The target is acyl-(acyl-carrier-protein)--UDP-N-acetylglucosamine O-acyltransferase from Limnospira indica.

Target sequence: MKVGDRVIIANGALLAGYAQVGDRAFISGNCLIHQFTRVGRLAMMSGGCAIQKDVPPFCITRSLSTNTVMGLNVVGLRRSGFNEGQRRELQQAFKILYRSNLNISQALEKLESEFTSELVRELCEFIRTSERGLCKFIK

Starting minibinder: MSQPLTLTRYRKNGNSMVFHITEDDRGRLTVRVSLYPNANSRPPVREFERPVSGVRLDDEKLFDLIWDIADEFEDLFD

Structure prediction before any mutation:
């Protein structure tokens, strides 16, 4: 497994073999990360979560859930110096990815056509390289 | 009865900080921070303890506190 720089892991979290955790991710207590599963940079796993699907960068999971994100990790983004424009841009990208009734290929095409920022490029590359697929979104 | 919260912040340079957060019977928190300059170090090179007010164990503000403490002590791994 690979644990990035400045990652925080709380007690009870279990990371299986070949799991990857991106820089500055926060893994709350009693989380399970299945083998070959990735947690993106600045993502947060809320308490008691289990994942077998990748958590995209900048996102936060829903507490006590499986394979589910609920939005952006706003606190982590703000603490890492992302300005309001950058956070708004990521919110727009999140909407395209999860709330536009697009499949992954369509979402990637739209994201790449509408954004040139390094943040959205990072998100697109993460999605493109996902072998296990992404967590789903539930409000 | 809830379990004390322990968190570890990792660095690629090998440093780690271990946060041990305890709650007294009135809900007041104490944070103990132990600084380890590499994965095999024991005991920690420094340890600090401070009370925390206005934050509960299940409060998302605790996340901000952990980050604040990590930033404050980052340079103390001599």
């Amino acid at each position: 497994m690979k644990v990035g720089d400045r990652v925080i892991i709380a007690n009870g979290a279990l990371l299986a073999g070949y799991a990857q955790v991106g820089d500055r991710a926060f893994i709350s207590g009693n989380c399970l990360i299945h083998q070959f599963t990735r947690v993106g940079r600045l993502a947060m796993m809320s308490g008691g979560c289990a994942i077998q699907k990748d958590v995209p960068p900048f996102c936060i999971t829903r507490s006590l859930s499986t394979n589910t994100v609920m939005g952006l990790n706003v606190v982590g983004l703000r603490r890492s110096g992302f300005n309001e424009g950058q956070r708004r841009e990521l919110q727009q990208a999140f909407k395209i990815l999860y709330r536009s009734n697009l499949n992954i290929s369509q979402a990637l095409e739209k994201l790449e056509s509408e954004f040139t920022s390094e943040l959205v490029r990072e998100l697109c590359e993460f999605i493109r390289t996902s072998e296990r697929g992404l967590c789903k979104f539930i409000k | 009865m809830s379990q004390p919260l322990t968190l570890t912040r990792y660095r690629k340079n090998g440093n780690s900080m271990v946060f041990h957060i305890t709650e007294d019977d009135r809900g007041r928190l104490t944070v103990r921070v132990s600084l380890y300059p590499n994965a095999n170090s024991r005991p920690p090179v420094r340890e600090f303890e401070r009370p925390v007010s206005g934050v509960r164990l299940d409060d998302e503000k605790l996340f901000d506190l952990i980050w604040d403490i990590a930033d404050e002590f980052e340079d103390l791994f001599d």

All structures and binding outcomes described here are computed predictions, not measurements.

## Design 1: T6S+T8L+D68Y

In the binder's first strand, T6 and T8 form backbone hydrogen bonds with target N11 and I9, respectively. On its helix, D68 makes a salt bridge to target R79. With these substitutions, predicted binding gets worse.

The strand pairing survives, but S6 loses an additional hydrogen bond to N11, and Y68 only grazes R79. Either lost polar contact could be responsible. The starting sequence remains the template.

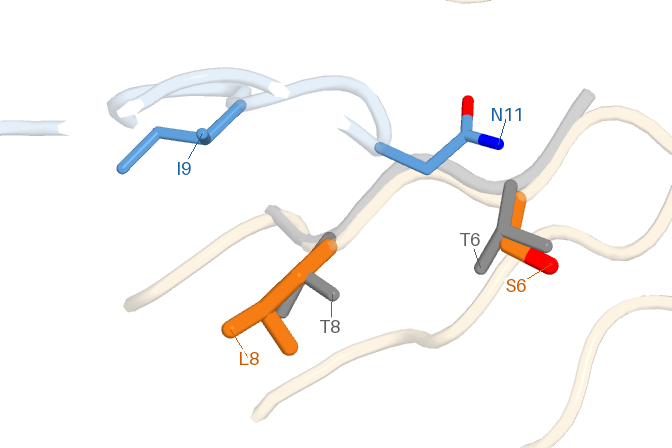
T6S+T8L beside target I9 and N11, with old side chains in gray, new ones in orange and target residues in blue. The close-ups each come from a single predicted structure, whose polar contacts are dashed; the text follows the consensus of the predictions, so the two can differ.

## Design 2: L7H+W67E+D71W

Binder L7 sits against target I8, A10 and F26, while W67 leans on target R79 and D71 pairs with its charge. In this variant, the binder's modelled hold on the target is much weaker.

No reliable bound structure emerges, so there are no new contacts to read. A polar histidine on a hydrophobic patch and the removal of a salt bridge are both plausible costs, but the three substitutions cannot be separated.

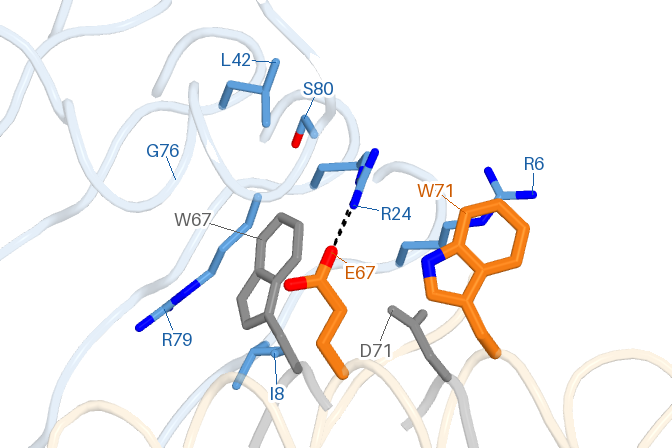
W67E+D71W with surrounding target residues, including R6, I8, R24 and R79.

## Design 3: Y10W+D68N

Binder Y10 rests on target V3 and I9, and its backbone pairs with target R6 and V7. D68 is a charged partner of target R79. The thing to know about Y10W+D68N is that it is predicted to weaken the interaction.

W10 keeps the tyrosine's contacts, whereas N68 turns the salt bridge into a neutral hydrogen bond. The lost charge is the more visible suspect, though the larger ring may have a cost of its own.

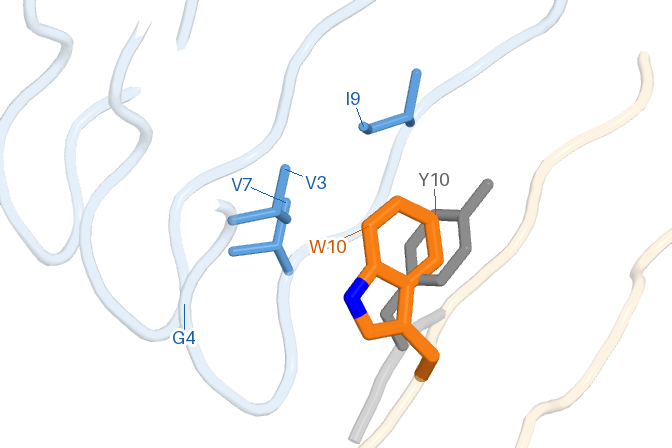
Y10W next to target V3, G4, V7 and I9.

## Design 4: L5M

Binder L5, at the start of the first strand, only brushes target A10 and N11. Predicted binding under L5M is preserved.

Methionine makes just a glancing contact with N11, so exchanging hydrophobic side chains this far out probably matters little. The template keeps leucine.

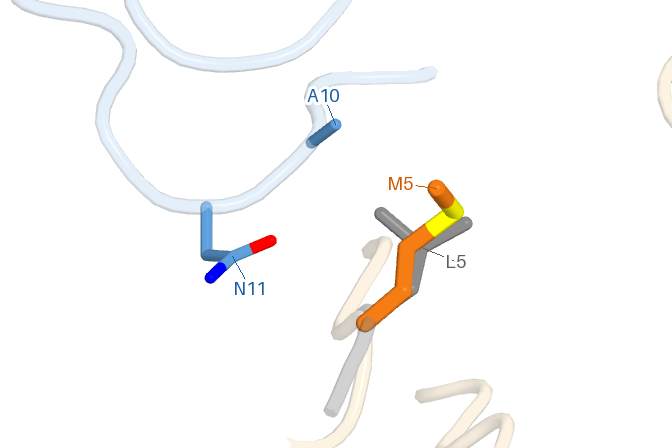
L5M near target A10 and N11.

## Design 5: R9F

Binder R9 lies against target R6 and I8, which puts two positive charges close together. Now, when it comes to R9F, predicted binding gets better.

F9 touches the same two residues without the charge. It likely relieves repulsion while offering a flat, nonpolar face to the isoleucine and the arginine's long side chain. Binder E74 also gains a salt bridge to target R6, and binder W67 gains contact with target R24. This becomes the template.

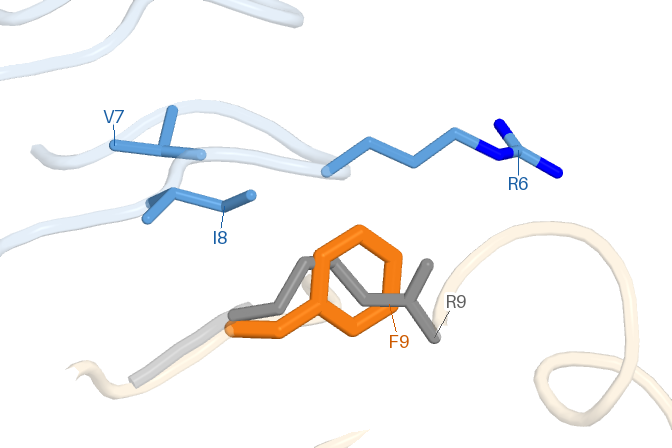
R9F alongside target R6, V7 and I8.

## Design 6: P4L+T6N+D71N

Binder P4, in a loop, skims target N11, and T6 hydrogen-bonds to it. In this template, binder D71 makes salt bridges to target R24 and R79. The variant's hold on the target is predicted to be weaker.

L4 has no lasting contact, and N6 keeps the backbone pairing but loses threonine's extra hydrogen bond, as serine did. N71 trades its salt bridges for a hydrogen bond to target R6. These polar losses probably contribute, in unknown shares.

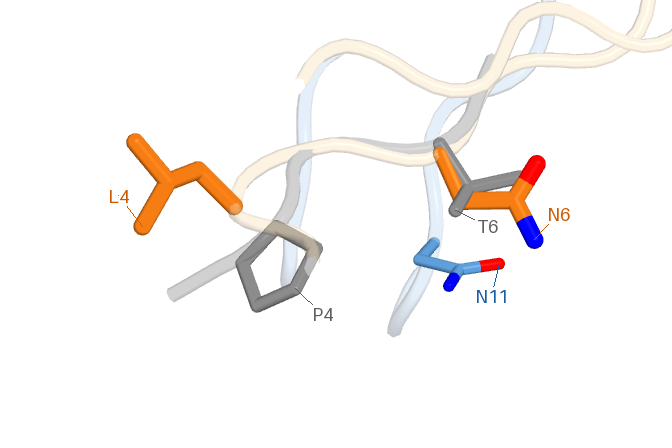
P4L+T6N beside target N11.

## Design 7: L5M

L5M returns, now on the template carrying F9, where binder L5 still makes only light contact with target A10 and N11. The substitution leaves the computed interaction essentially alone.

M5 has no persistent partner here, which again suggests that hydrophobic contact at this position adds little. It is not carried forward.

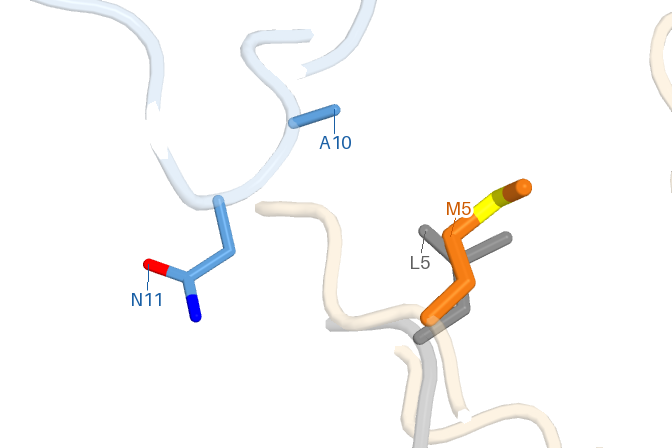
L5M with target A10 and N11.

## Design 8: F9Y

Binder F9 covers target R6 and I8, and tyrosine adds a hydroxyl to its ring. Under F9Y, binding is expected to be preserved.

Y9 covers the same pair, although the salt bridge from binder E74 to target R6 disappears. That suggests the benefit of replacing R9 lies more in having an uncharged ring than in that bridge. The template keeps F9.

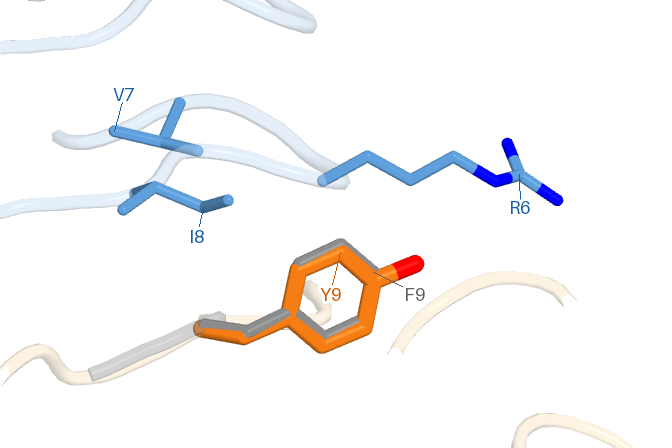
F9Y beside target R6, V7 and I8.

## Design 9: D68G

This substitution removes the helix side chain that forms a salt bridge from binder position 68 to target R79. With D68G alone, predicted binding gets worse.

G68 makes no stable contact. Binder D71 also loses its bridge to R79, and binder L7 comes off target F26. In this template, which still has W67, the aspartate seems to help seat the binder. Glycine's poor helix propensity may add to the cost.

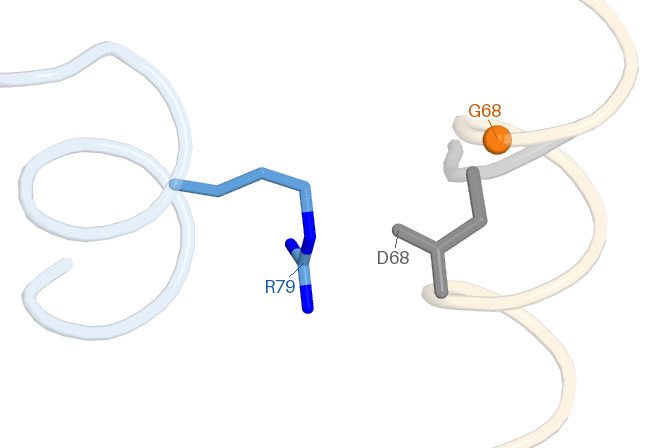
D68G near target R79.

## Design 10: F63Y

On the binder's helix, F63 nestles against target F26 and M44. In the F63Y variant, the modelled hold on the target is about the same.

Y63 keeps both contacts, and its hydroxyl finds no hydrogen-bond partner on the target, so the ring appears to do the work. The template is unchanged.

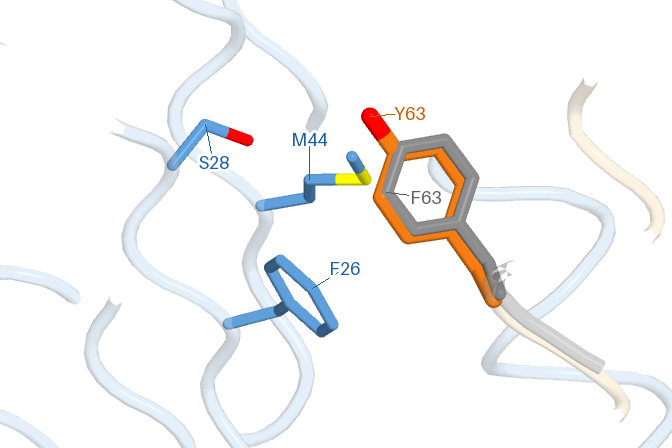
F63Y with target F26, S28 and M44.

## Design 11: L5E+F63Y+D64E

Binder L5 is at the fringe near target A10 and N11, F63 sits on target F26 and M44, and D64 makes a salt bridge to target R79. Together, these substitutions are predicted to strengthen the interaction.

E5 stays peripheral. Y63 now also reaches target V75 and G76 and hydrogen-bonds to target N73. E64 gives up the salt bridge to lie against V75, as binder E60 now does too. Since F63Y alone was neutral, the longer glutamate at 64 may be letting the helix settle against this patch, though this design cannot isolate that. All three enter the template.

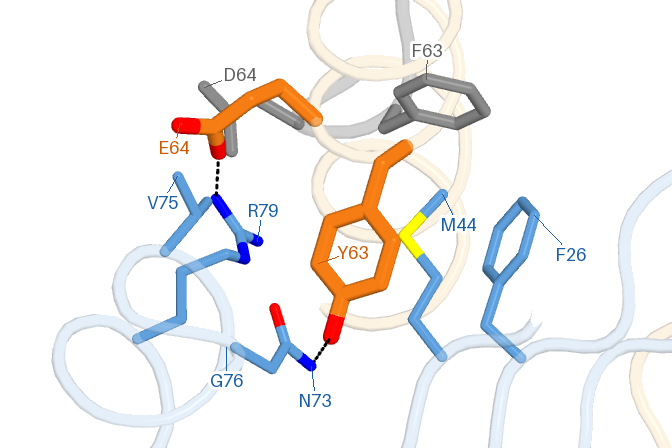
F63Y+D64E among target F26, M44, N73, V75, G76 and R79.

## Design 12: L7V+R11G+E64G

Binder L7 spans target I8, A10 and F26. Binder R11 lies along target D5 and R6, with a salt bridge to D5, and E64 touches target V75. Predicted binding under these substitutions is severely impaired.

V7 reaches only A10, G11 loses the salt bridge, and neighbouring binder K12 loses its hydrogen bond to D5. G64 leaves V75, making a backbone hydrogen bond to target R79 instead. Trimming three interface side chains at once probably removes more than the few new contacts can replace.

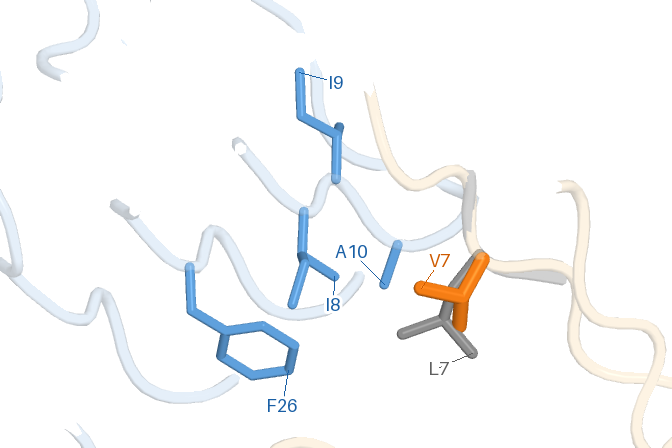
L7V beside target I8, I9, A10 and F26.

## Design 13: T8F+L62M+Y63W

Binder T8 pairs with target I9 through its backbone, and L62 has no consistent contact. Y63 fits among target F26, M44, V75 and G76 and hydrogen-bonds to target N73. When it comes to this combination, predicted binding gets far worse.

The binder cannot be placed on the target with confidence, so contacts offer no explanation. Tryptophan may be too bulky for the tyrosine's site, but the other substitutions could also be responsible.

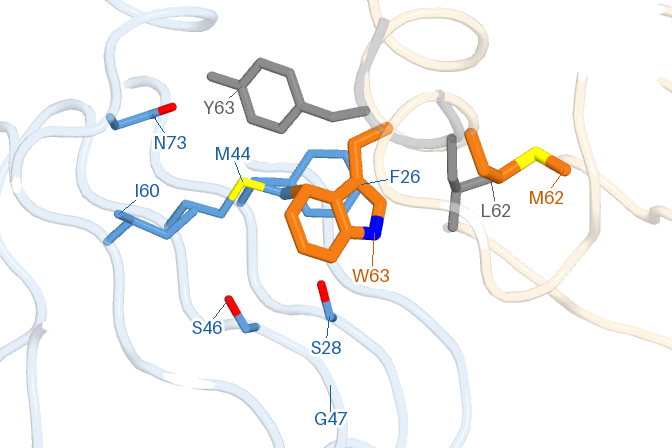
L62M+Y63W with nearby target residues, including F26, S28, M44 and N73.

## Design 14: W67V+D68G

Binder W67 now spreads over target R6, I8, R24 and F26, and D68 still pairs with target R79. In the W67V+D68G variant, the binder's predicted hold is stronger.

Both new residues hardly reach the target, and binder Y63 loses target N73 and V75. However, binder D59 gains contact with target F26 and a hydrogen bond to target S28, while binder Y10 regains target V3. Removing the bulky tryptophan may let the helix reseat with its early part closer in. D68G alone was unfavorable on an earlier template, so either its effect depends on context or W67V outweighs it. Both are carried forward.

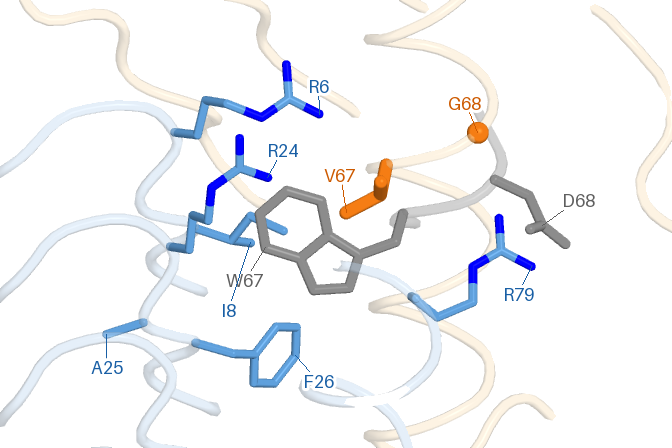
W67V+D68G with target R6, I8, R24, A25, F26 and R79.

## Design 15: E64D

Binder E64 rests on target V75, and this substitution restores the starting aspartate, shorter by one methylene. E64D weakens the computed interaction.

D64 leaves V75 and forms a salt bridge with target R79 again. Reaching the valine appears to be worth more here than the charge pair, which supports a role for D64E in design 11. The template keeps E64.

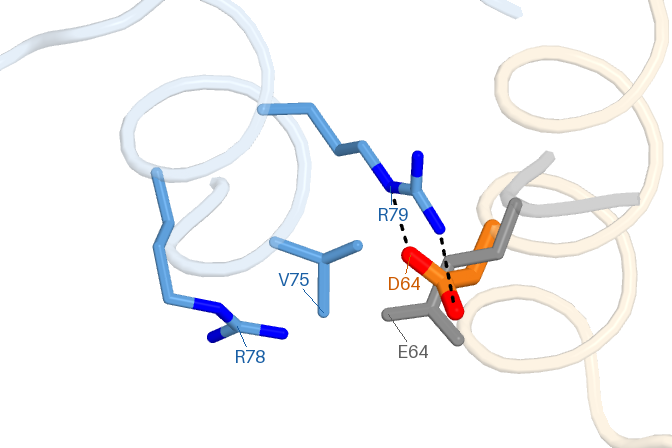
E64D near target V75, R78 and R79.

## Design 16: D58E

Binder D58 sits in the loop just before the helix, without any sustained target contact. Under D58E, predicted binding is impaired.

E58 does not engage the target either, but binder D59 shifts from target F26 and S28 to target S46 and S63, and binder Y10 loses target V3. The effect is presumably indirect. Aspartate often caps the start of a helix, and glutamate may position this one less well.

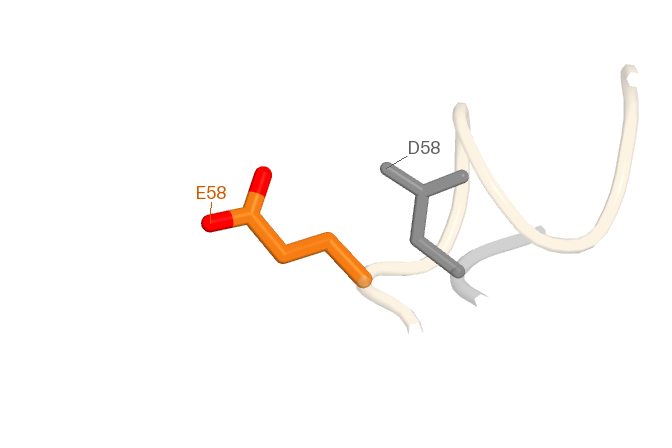
D58E, with no target residue close enough to be drawn.

## The resulting binder

The best overall is design 14, which carries L5E+R9F+F63Y+D64E+W67V+D68G. It is predicted to bind far better than the starting sequence, and its interface is modelled with confidence.

Final sequence: MSQPETLTFYRKNGNSMVFHITEDDRGRLTVRVSLYPNANSRPPVREFERPVSGVRLDDEKLYELIVGIADEFEDLFD

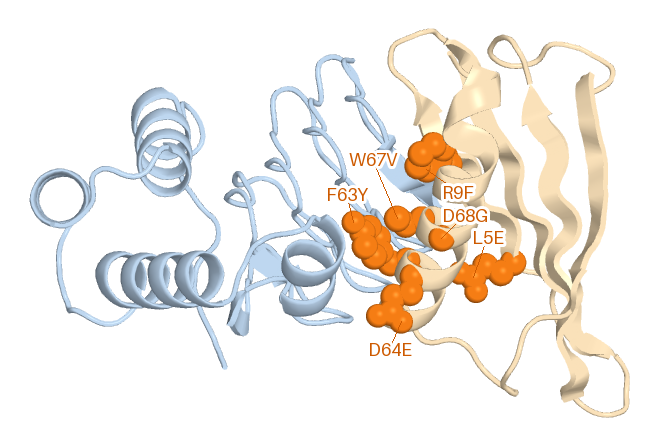
The whole final complex, with the target in pale blue, the binder in pale orange and side chains that differ from the start as orange spheres.

The predictions favor a binder strand that pairs with the target's backbone through positions 6, 8 and 10. Along it, they favor threonine at 6, leucine at 7 for target I8, A10 and F26, and an uncharged aromatic ring at 9 over target R6 and I8. The best design also keeps Y10 on target V3 and I9, and R11 and K12 against target D5, though none of these three is tested alone.

On the binder's helix, they favor phenylalanine or tyrosine at 63 against target F26 and M44, and glutamate at 64 to reach target V75. Aspartate is preferred at 58, perhaps to keep D59 by target F26 and S28. Binder L62 and I66 add hydrophobic contact with target F26 and I8, respectively, and D71 supplies an acid for target R6. Small residues at 67 and 68 are favored as a pair.

The predictions argue against a positive charge at binder position 9, removing D68 while W67 remains, and shortening E64 to gain a salt bridge. Histidine or valine at 7, glycine at 11, tryptophan at 63 and loss of the acid at 71 also deserve caution, although each appears only alongside other substitutions.